# Editing an antibody Fv against a bacterial DUF2958 protein

The binder covered a largely polar surface of a bacterial DUF2958 domain-containing protein, spanning its N-terminal segment, a charged turn between strands and a short helix. All structures and effects on binding were computational estimates, not measurements.

Target: MMARYKERGYKMNLMTQELLAKFSKVGRQGNNPDPLVIAKFFNPCGRQTWLATEYDPQERMFFGYVSLFNTEHENEFGYFSLEDLLVLRIKPFGLAIERDLYFDPAPLSVVKKRETIY

Starting design: VH: QVHLVQSGSELKKPGASVKVSCKASGYTFNIYTIKWVRQAPGQGLEWMGWISIDLLVSAYAQGFTGRFVFSLDTSVDTAFLEISSLKTEDTGIYYCATKVVERSEEDPNVVKYSEVWGRGTLVTVSS VL: QSVLTQPPSASGTPGQSVNISCSGSSSNIGSNLVYWYQQLPGTAPKLLIYRNNKRASGVPDRFSGSKSDTSASLAISGLRSEDEADYYCATKDDSTGDYLFGGGTKLTVL

Computed backbone of the complex, before any changes:
Amino acid sequence: MMARYKERGYKMNLMTQELLAKFSKVGRQGNNPDPLVIAKFFNPCGRQTWLATEYDPQERMFFGYVSLFNTEHENEFGYFSLEDLLVLRIKPFGLAIERDLYFDPAPLSVVKKRETIY
Amino acid sequence: QVHLVQSGSELKKPGASVKVSCKASGYTFNIYTIKWVRQAPGQGLEWMGWISIDLLVSAYAQGFTGRFVFSLDTSVDTAFLEISSLKTEDTGIYYCATKVVERSEEDPNVVKYSEVWGRGTLVTVSS
Amino acid sequence: QSVLTQPPSASGTPGQSVNISCSGSSSNIGSNLVYWYQQLPGTAPKLLIYRNNKRASGVPDRFSGSKSDTSASLAISGLRSEDEADYYCATKDDSTGDYLFGGGTKLTVL
Repeated sequence: MMARYKERGYKMNLMTQELLAKFSKVGRQGNNPDPLVIAKFFNPCGRQTWLATEYDPQERMFFGYVSLFNTEHENEFGYFSLEDLLVLRIKPFGLAIERDLYFDPAPLSVVKKRETIY
Repeated sequence: QVHLVQSGSELKKPGASVKVSCKASGYTFNIYTIKWVRQAPGQGLEWMGWISIDLLVSAYAQGFTGRFVFSLDTSVDTAFLEISSLKTEDTGIYYCATKVVERSEEDPNVVKYSEVWGRGTLVTVSS
Repeated sequence: QSVLTQPPSASGTPGQSVNISCSGSSSNIGSNLVYWYQQLPGTAPKLLIYRNNKRASGVPDRFSGSKSDTSASLAISGLRSEDEADYYCATKDDSTGDYLFGGGTKLTVL
């Protein structure tokens, strides 16, 4: 029964109707050299950060700036699915990836300075 | 495994309505979206749109924003496509599909993707 | 009219390789992920390739995908008679926000 899905939904939700509406309102940002970052996902016990600028609800796919080791060479734009984030358990504690509930959307250049992400 | 079981063929006259069902069975824990696809006779595939199970929103591709309605009945794990004011050009096979993901046993931080499709429902509209 | 252009047919002999092309634009293939589907006669489509070049679960490694610029390609090596099917590329088009299928390619294994 599809209702079993809702029984596990009291944990932190990485996607919500409110957040979906924000992504939908902004739409594609491929023509914007400094796109608006709408959501931040992060490892609570490490430096891994995903700065989402676009979301495709059909495929549950984000596009954004990905910082795994926070080096200029390795930080890059890329695609990552909601499922990619949901399954990650990164050592040493294996905690789930979280969404920054207090994240204030801003252009990527502003977010990089604010978060010390190269 | 997840299976999508679709309702049987329909024969309709122009102006009637039809409601195609797509029942999910098996391990339905990771079903979040039902996608709908049409295939007219001898033609290619067309994306019609999708309905989100977890967010309870739907979207329709251009050309499907009028007479086509997606809905869910979670009490019976079933998605529906309703087509009103049927036209002869609505004749075709209607598929439902969903993405399925699972963790790799060897590395739990790696997912494997697949899709599960229903067998399709033939809707024939003729006068 | 399909925005994603595929050859209407392709052919090969058992054991050979074949490529099926999918030509698009900067607003679709150039900016978005490409998927490939197989449709055996009388059956539902089956996902072969997602995210440009990743094989779906259960898909043999003789199927591979690639993209470059505004074009994508499905490569099938070691052709078998059971590969005779229609093949479709798919991607999102930024101009509408909708997903599209290519027109399809009928592969014949001779």

Binder residues carry H: (heavy chain) or L: (light chain), and target residues have no prefix. Numbering is sequential along each chain. Each variant was compared with its parent, the best design up to that point.

## 1. H:L56N + L:Y99R

H:L56 in CDR-H2 grazed K6 and Q17, while L:Y99 in CDR-L3 hydrogen-bonded to D56 and lay against D56, Q58 and E59. With these edits, predicted binding weakened, and the parent was kept. The asparagine skimmed Q17, and the arginine touched only Q58. Despite its charge, it formed no salt bridge with the acidic turn, which the tyrosine ring probably fitted better.

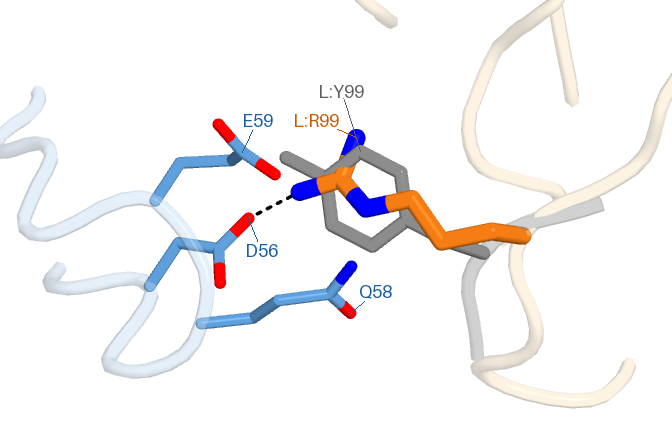
L:Y99R beside D56, Q58 and E59, with the old side chain gray, the new one orange and target residues blue. Only one of the repeated predictions is pictured each time, with dashes for its possible hydrogen bonds; the text counts only contacts that most of the models share.

## 2. H:I31V + H:K99R

H:I31 in CDR-H1 had no persistent contact, while H:K99 in CDR-H3 bonded to the E59 backbone and formed a salt bridge with E83. Our calculations indicated that the edits favored complex formation, and both were carried forward. The valine also stayed clear of the target, whereas the arginine lay along E59 and paired with its carboxylate. The broad guanidinium group may have suited this acid, although neither edit was tested alone.

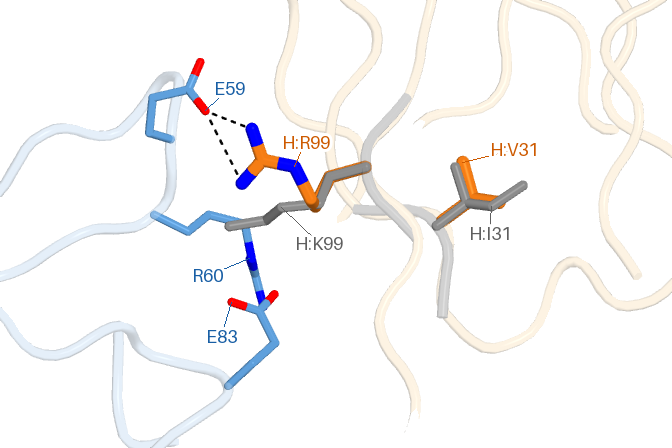
H:K99R and H:I31V with E59, R60 and E83.

## 3. H:D54L + H:L56Y

In CDR-H2, H:D54 touched Y5 and formed a salt bridge with R60, while H:L56 brushed Q17. The pair was predicted to hinder binding severely and was dropped. The binder adopted a different pose, with the leucine at W50, V66 and G78 and the tyrosine against F69. Removing the counter-charge to R60 plausibly destabilized the original arrangement.

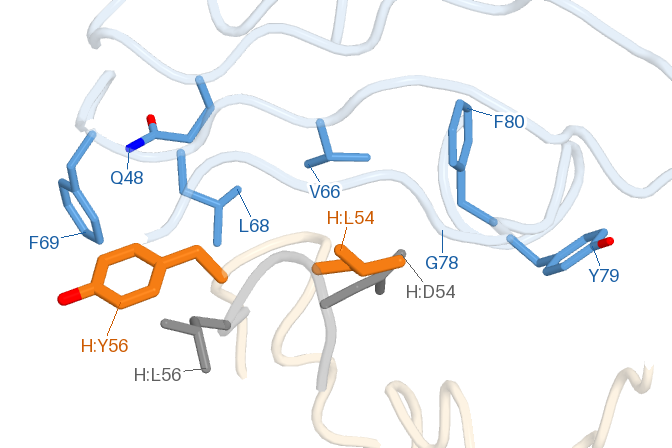
H:D54L + H:L56Y near V66, F69 and G78, with the old binder superposed on the new pose.

## 4. H:T28I + H:F29L

In CDR-H1, H:T28 made no lasting contact, and H:F29 had a backbone hydrogen bond to R8. Under these edits, predicted affinity held roughly steady, so the parent remained. Neither new residue engaged the target consistently, suggesting that the bond to R8 contributed little.

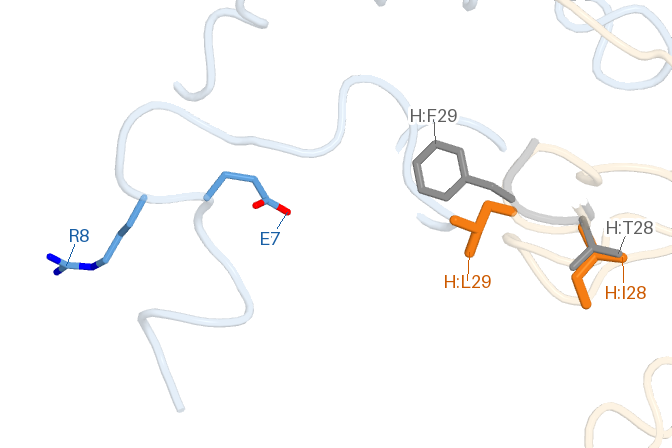
H:F29L and H:T28I near E7 and R8.

## 5. H:L56S + H:N109W

H:L56 lay at the fringe of Q17, while H:N109 in CDR-H3 rested on L88 and hydrogen-bonded to the R89 backbone. With this pair, modelled binding weakened, and it was set aside. The serine still grazed Q17, and the tryptophan reached Q48, W50, L88 and I90. The added packing may not have repaid the lost backbone bond.

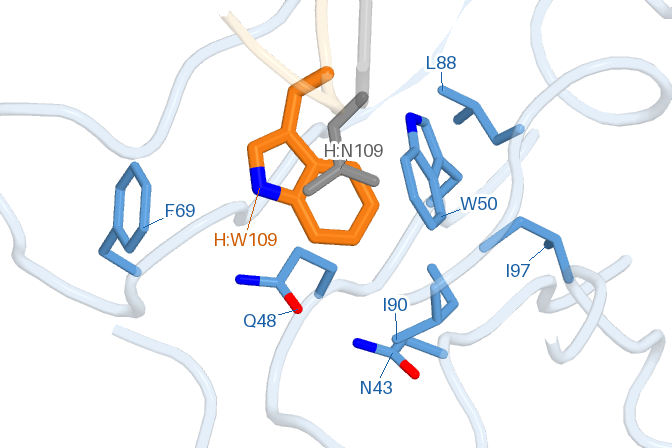
H:N109W among Q48, W50, L88 and I90, with the old binder overlaid on the new pose.

## 6. H:V57L

H:V57 in CDR-H2 sat against L20. Calculations indicated that the edit disfavored complex formation, and valine was retained. Leucine still met L20, but L:Y35 lost its packing with E59 and L:Y99 its packing with D56. The longer side chain may have nudged the light chain away from the acidic turn.

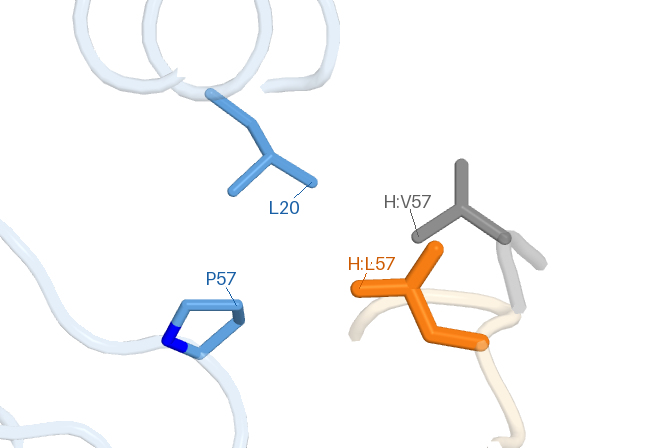
H:V57L beside L20 and P57.

## 7. H:T33V

H:T33 in CDR-H1 only skirted P57, Q58 and R60. For this binder, the edit was predicted to help binding, and it joined the parent. Valine settled against R60. Exchanging a hydroxyl for a methyl group at nearly constant size probably gave the aliphatic part of that arginine a better partner.

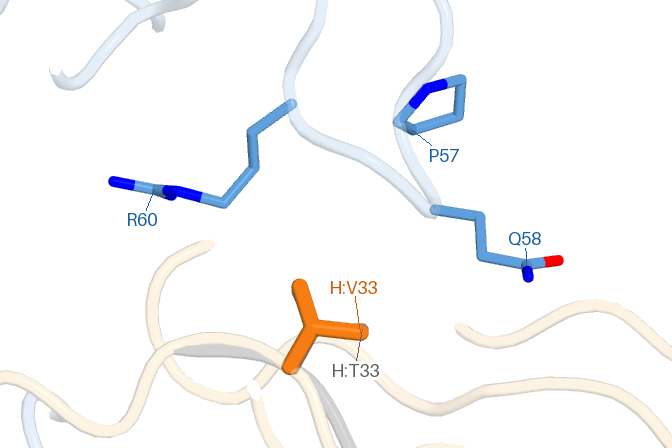
H:T33V next to P57, Q58 and R60.

## 8. H:R103P + L:Y99F

H:R103 in CDR-H3 lay against V87 and hydrogen-bonded to its backbone, close to the like-charged R89. L:Y99 still bonded to D56 and covered Q58 and E59. Under these edits, computed affinity fell sharply, and the parent stood. Proline made no regular contact, and phenylalanine kept only Q58. Losing hydrogen bonds at separate sites likely outweighed any relief of charge repulsion.

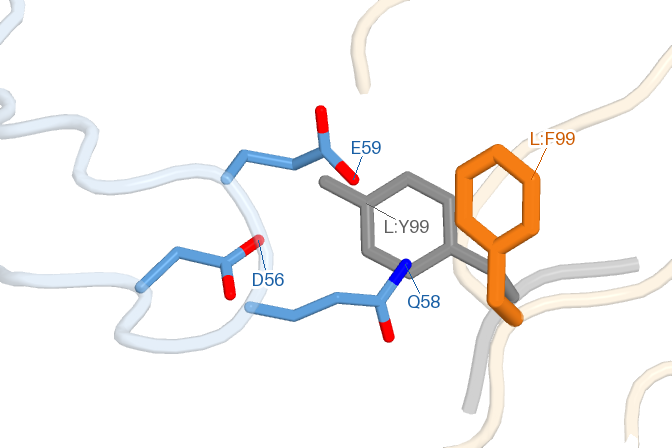
L:Y99F facing D56, Q58 and E59.

## 9. H:L55F + H:Y113W

H:L55 in CDR-H2 contacted M15, T16 and Q17, with a backbone hydrogen bond to Q17, while H:Y113 in CDR-H3 hydrogen-bonded to S81. With these edits, predicted binding improved, and both were adopted. Phenylalanine spanned M15, T16, Q17 and L20, and tryptophan rested on M61. Broader nonpolar contact apparently compensated for the lost hydrogen bonds, though the separate contributions were unresolved.

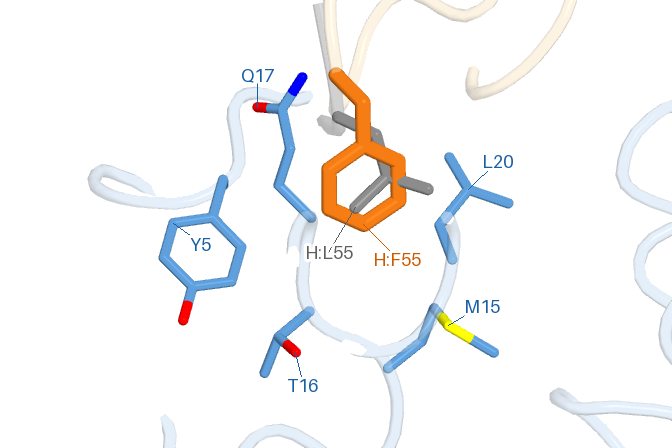
H:L55F against M15, T16, Q17 and L20.

## 10. H:Y32D

H:Y32 in CDR-H1 touched A3 and R60. Our calculations indicated that the edit was about neutral toward complex formation, and tyrosine stayed. Aspartate touched only R60, and the pose shifted. H:D54 gained a salt bridge with K11 and H:N30 a backbone bond to R60, perhaps offsetting contacts lost at M1 and M2.

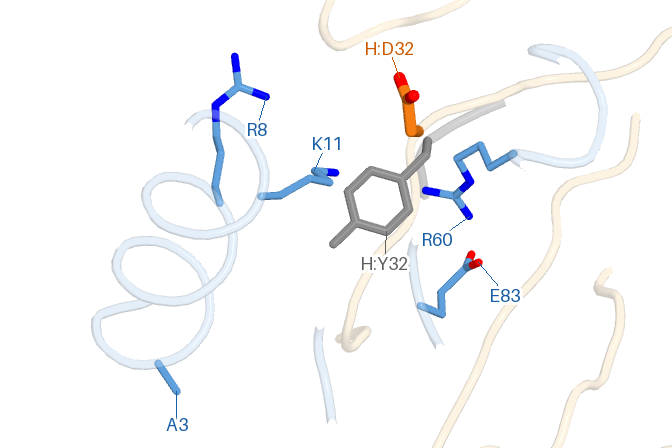
H:Y32D near A3, R8, K11 and R60.

## 11. H:F55Y + H:V101I

H:F55 covered M15, T16, Q17 and L20, and H:V101 in CDR-H3 abutted E83. The pair was predicted to hinder binding and was discarded. Both residues kept those neighbors, and the tyrosine added hydrogen bonds with M15 and Q17. These local contacts did not explain the decline, but H:T28 and H:D77 lost bonds to the backbones of M1 and M2, respectively.

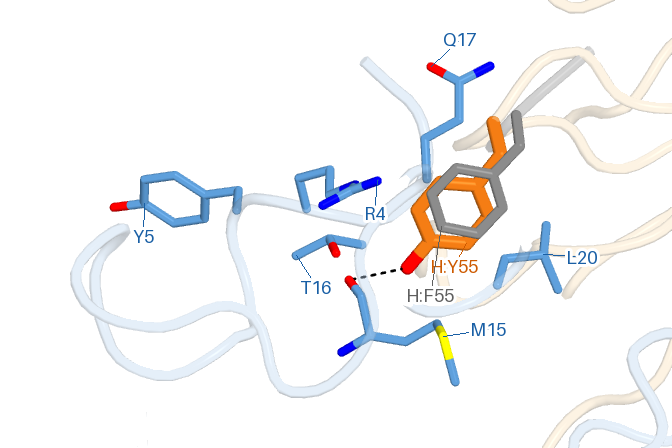
H:F55Y alongside M15, T16, Q17 and L20.

## 12. H:Y32W + H:V111Y

H:Y32 contacted A3 and R60, and H:V111 in CDR-H3 leaned on V87. Under these edits, predicted affinity dropped steeply, so neither was kept. Tryptophan additionally reached R8, and tyrosine stayed at V87. However, H:R103 lost its hold on V87 and H:F55 left L20, suggesting that the larger rings displaced useful contacts.

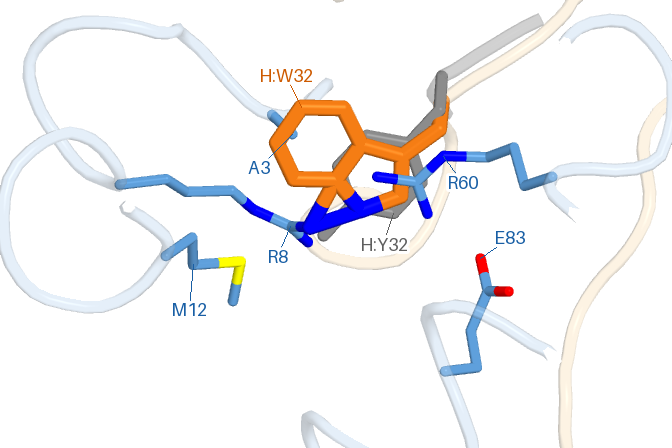
H:Y32W with A3, R8 and R60.

## 13. H:V111I + L:Y35M

H:V111 touched V87, and L:Y35 in CDR-L1 lay against E59. With this pair, computed binding weakened, leaving the parent unchanged. Isoleucine reached E83 as well as V87, while methionine scarcely met E59. Either the lost ring contact or extra nonpolar bulk beside E83 could have been responsible.

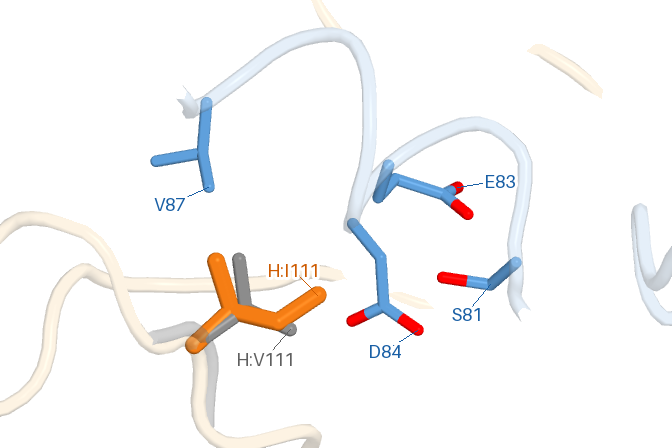
H:V111I near E83, D84 and V87.

## 14. H:Y32T + H:V111P

The parent's H:Y32 met A3 and R60, and its H:V111 met V87. Calculations indicated that the edits disfavored complex formation, and they were not retained. Threonine kept only R60, proline contacted D84 and V87, and H:K35 lost its packing with Q58. Because H:Y32D had given up A3 without a predicted penalty, proline's constraint on CDR-H3 was a plausible but unproven cause.

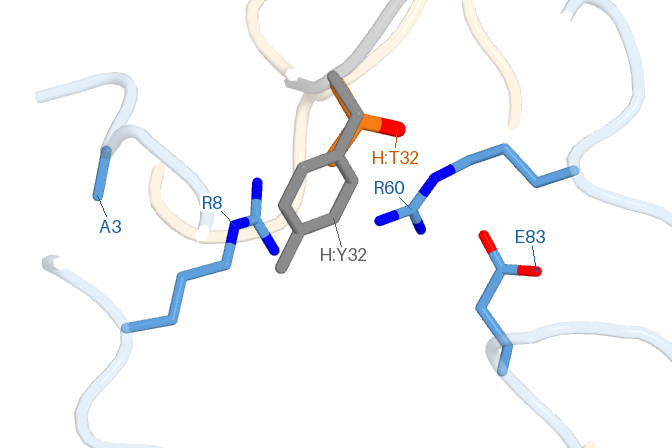
H:Y32T near A3, R8 and R60.

## The best design and what the target favors

The best design carried H:I31V + H:T33V + H:L55F + H:K99R + H:Y113W. It was predicted to bind far better than the start, with a confidently modelled interface.

Final design: VH: QVHLVQSGSELKKPGASVKVSCKASGYTFNVYVIKWVRQAPGQGLEWMGWISIDFLVSAYAQGFTGRFVFSLDTSVDTAFLEISSLKTEDTGIYYCATRVVERSEEDPNVVKWSEVWGRGTLVTVSS VL: QSVLTQPPSASGTPGQSVNISCSGSSSNIGSNLVYWYQQLPGTAPKLLIYRNNKRASGVPDRFSGSKSDTSASLAISGLRSEDEADYYCATKDDSTGDYLFGGGTKLTVL

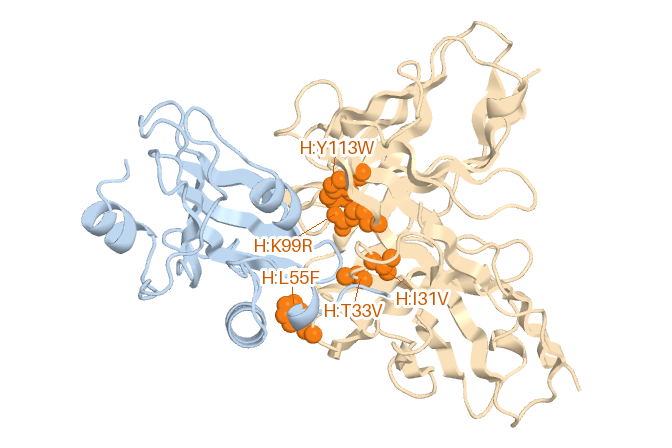
The final complex, with the target pale blue, the binder pale orange and the changed side chains as orange spheres.

The predictions favored close complementarity to the D56–R60 turn: tyrosine at L:99 for D56, basic side chains at H:35 and H:99 for E59, tyrosine at L:35 beside E59, and aspartate at H:54 with valine at H:33 for R60. Around this center, the best model placed phenylalanine at H:55 over M15–L20 and tryptophan at H:113 on M61. Hydrogen-bond donors at H:103 and H:109 held the V87 and R89 backbones, while H:T28 and H:D77 held the N-terminus.

The predictions disfavored lengthening H:V57, as well as variants that removed the polar anchors at H:54, H:103, H:109 or L:99. Every variant replacing H:L56 or H:V111 also fared worse, though always with a second edit. Extra contacts alone did not ensure better predicted binding, particularly when established ones were lost elsewhere.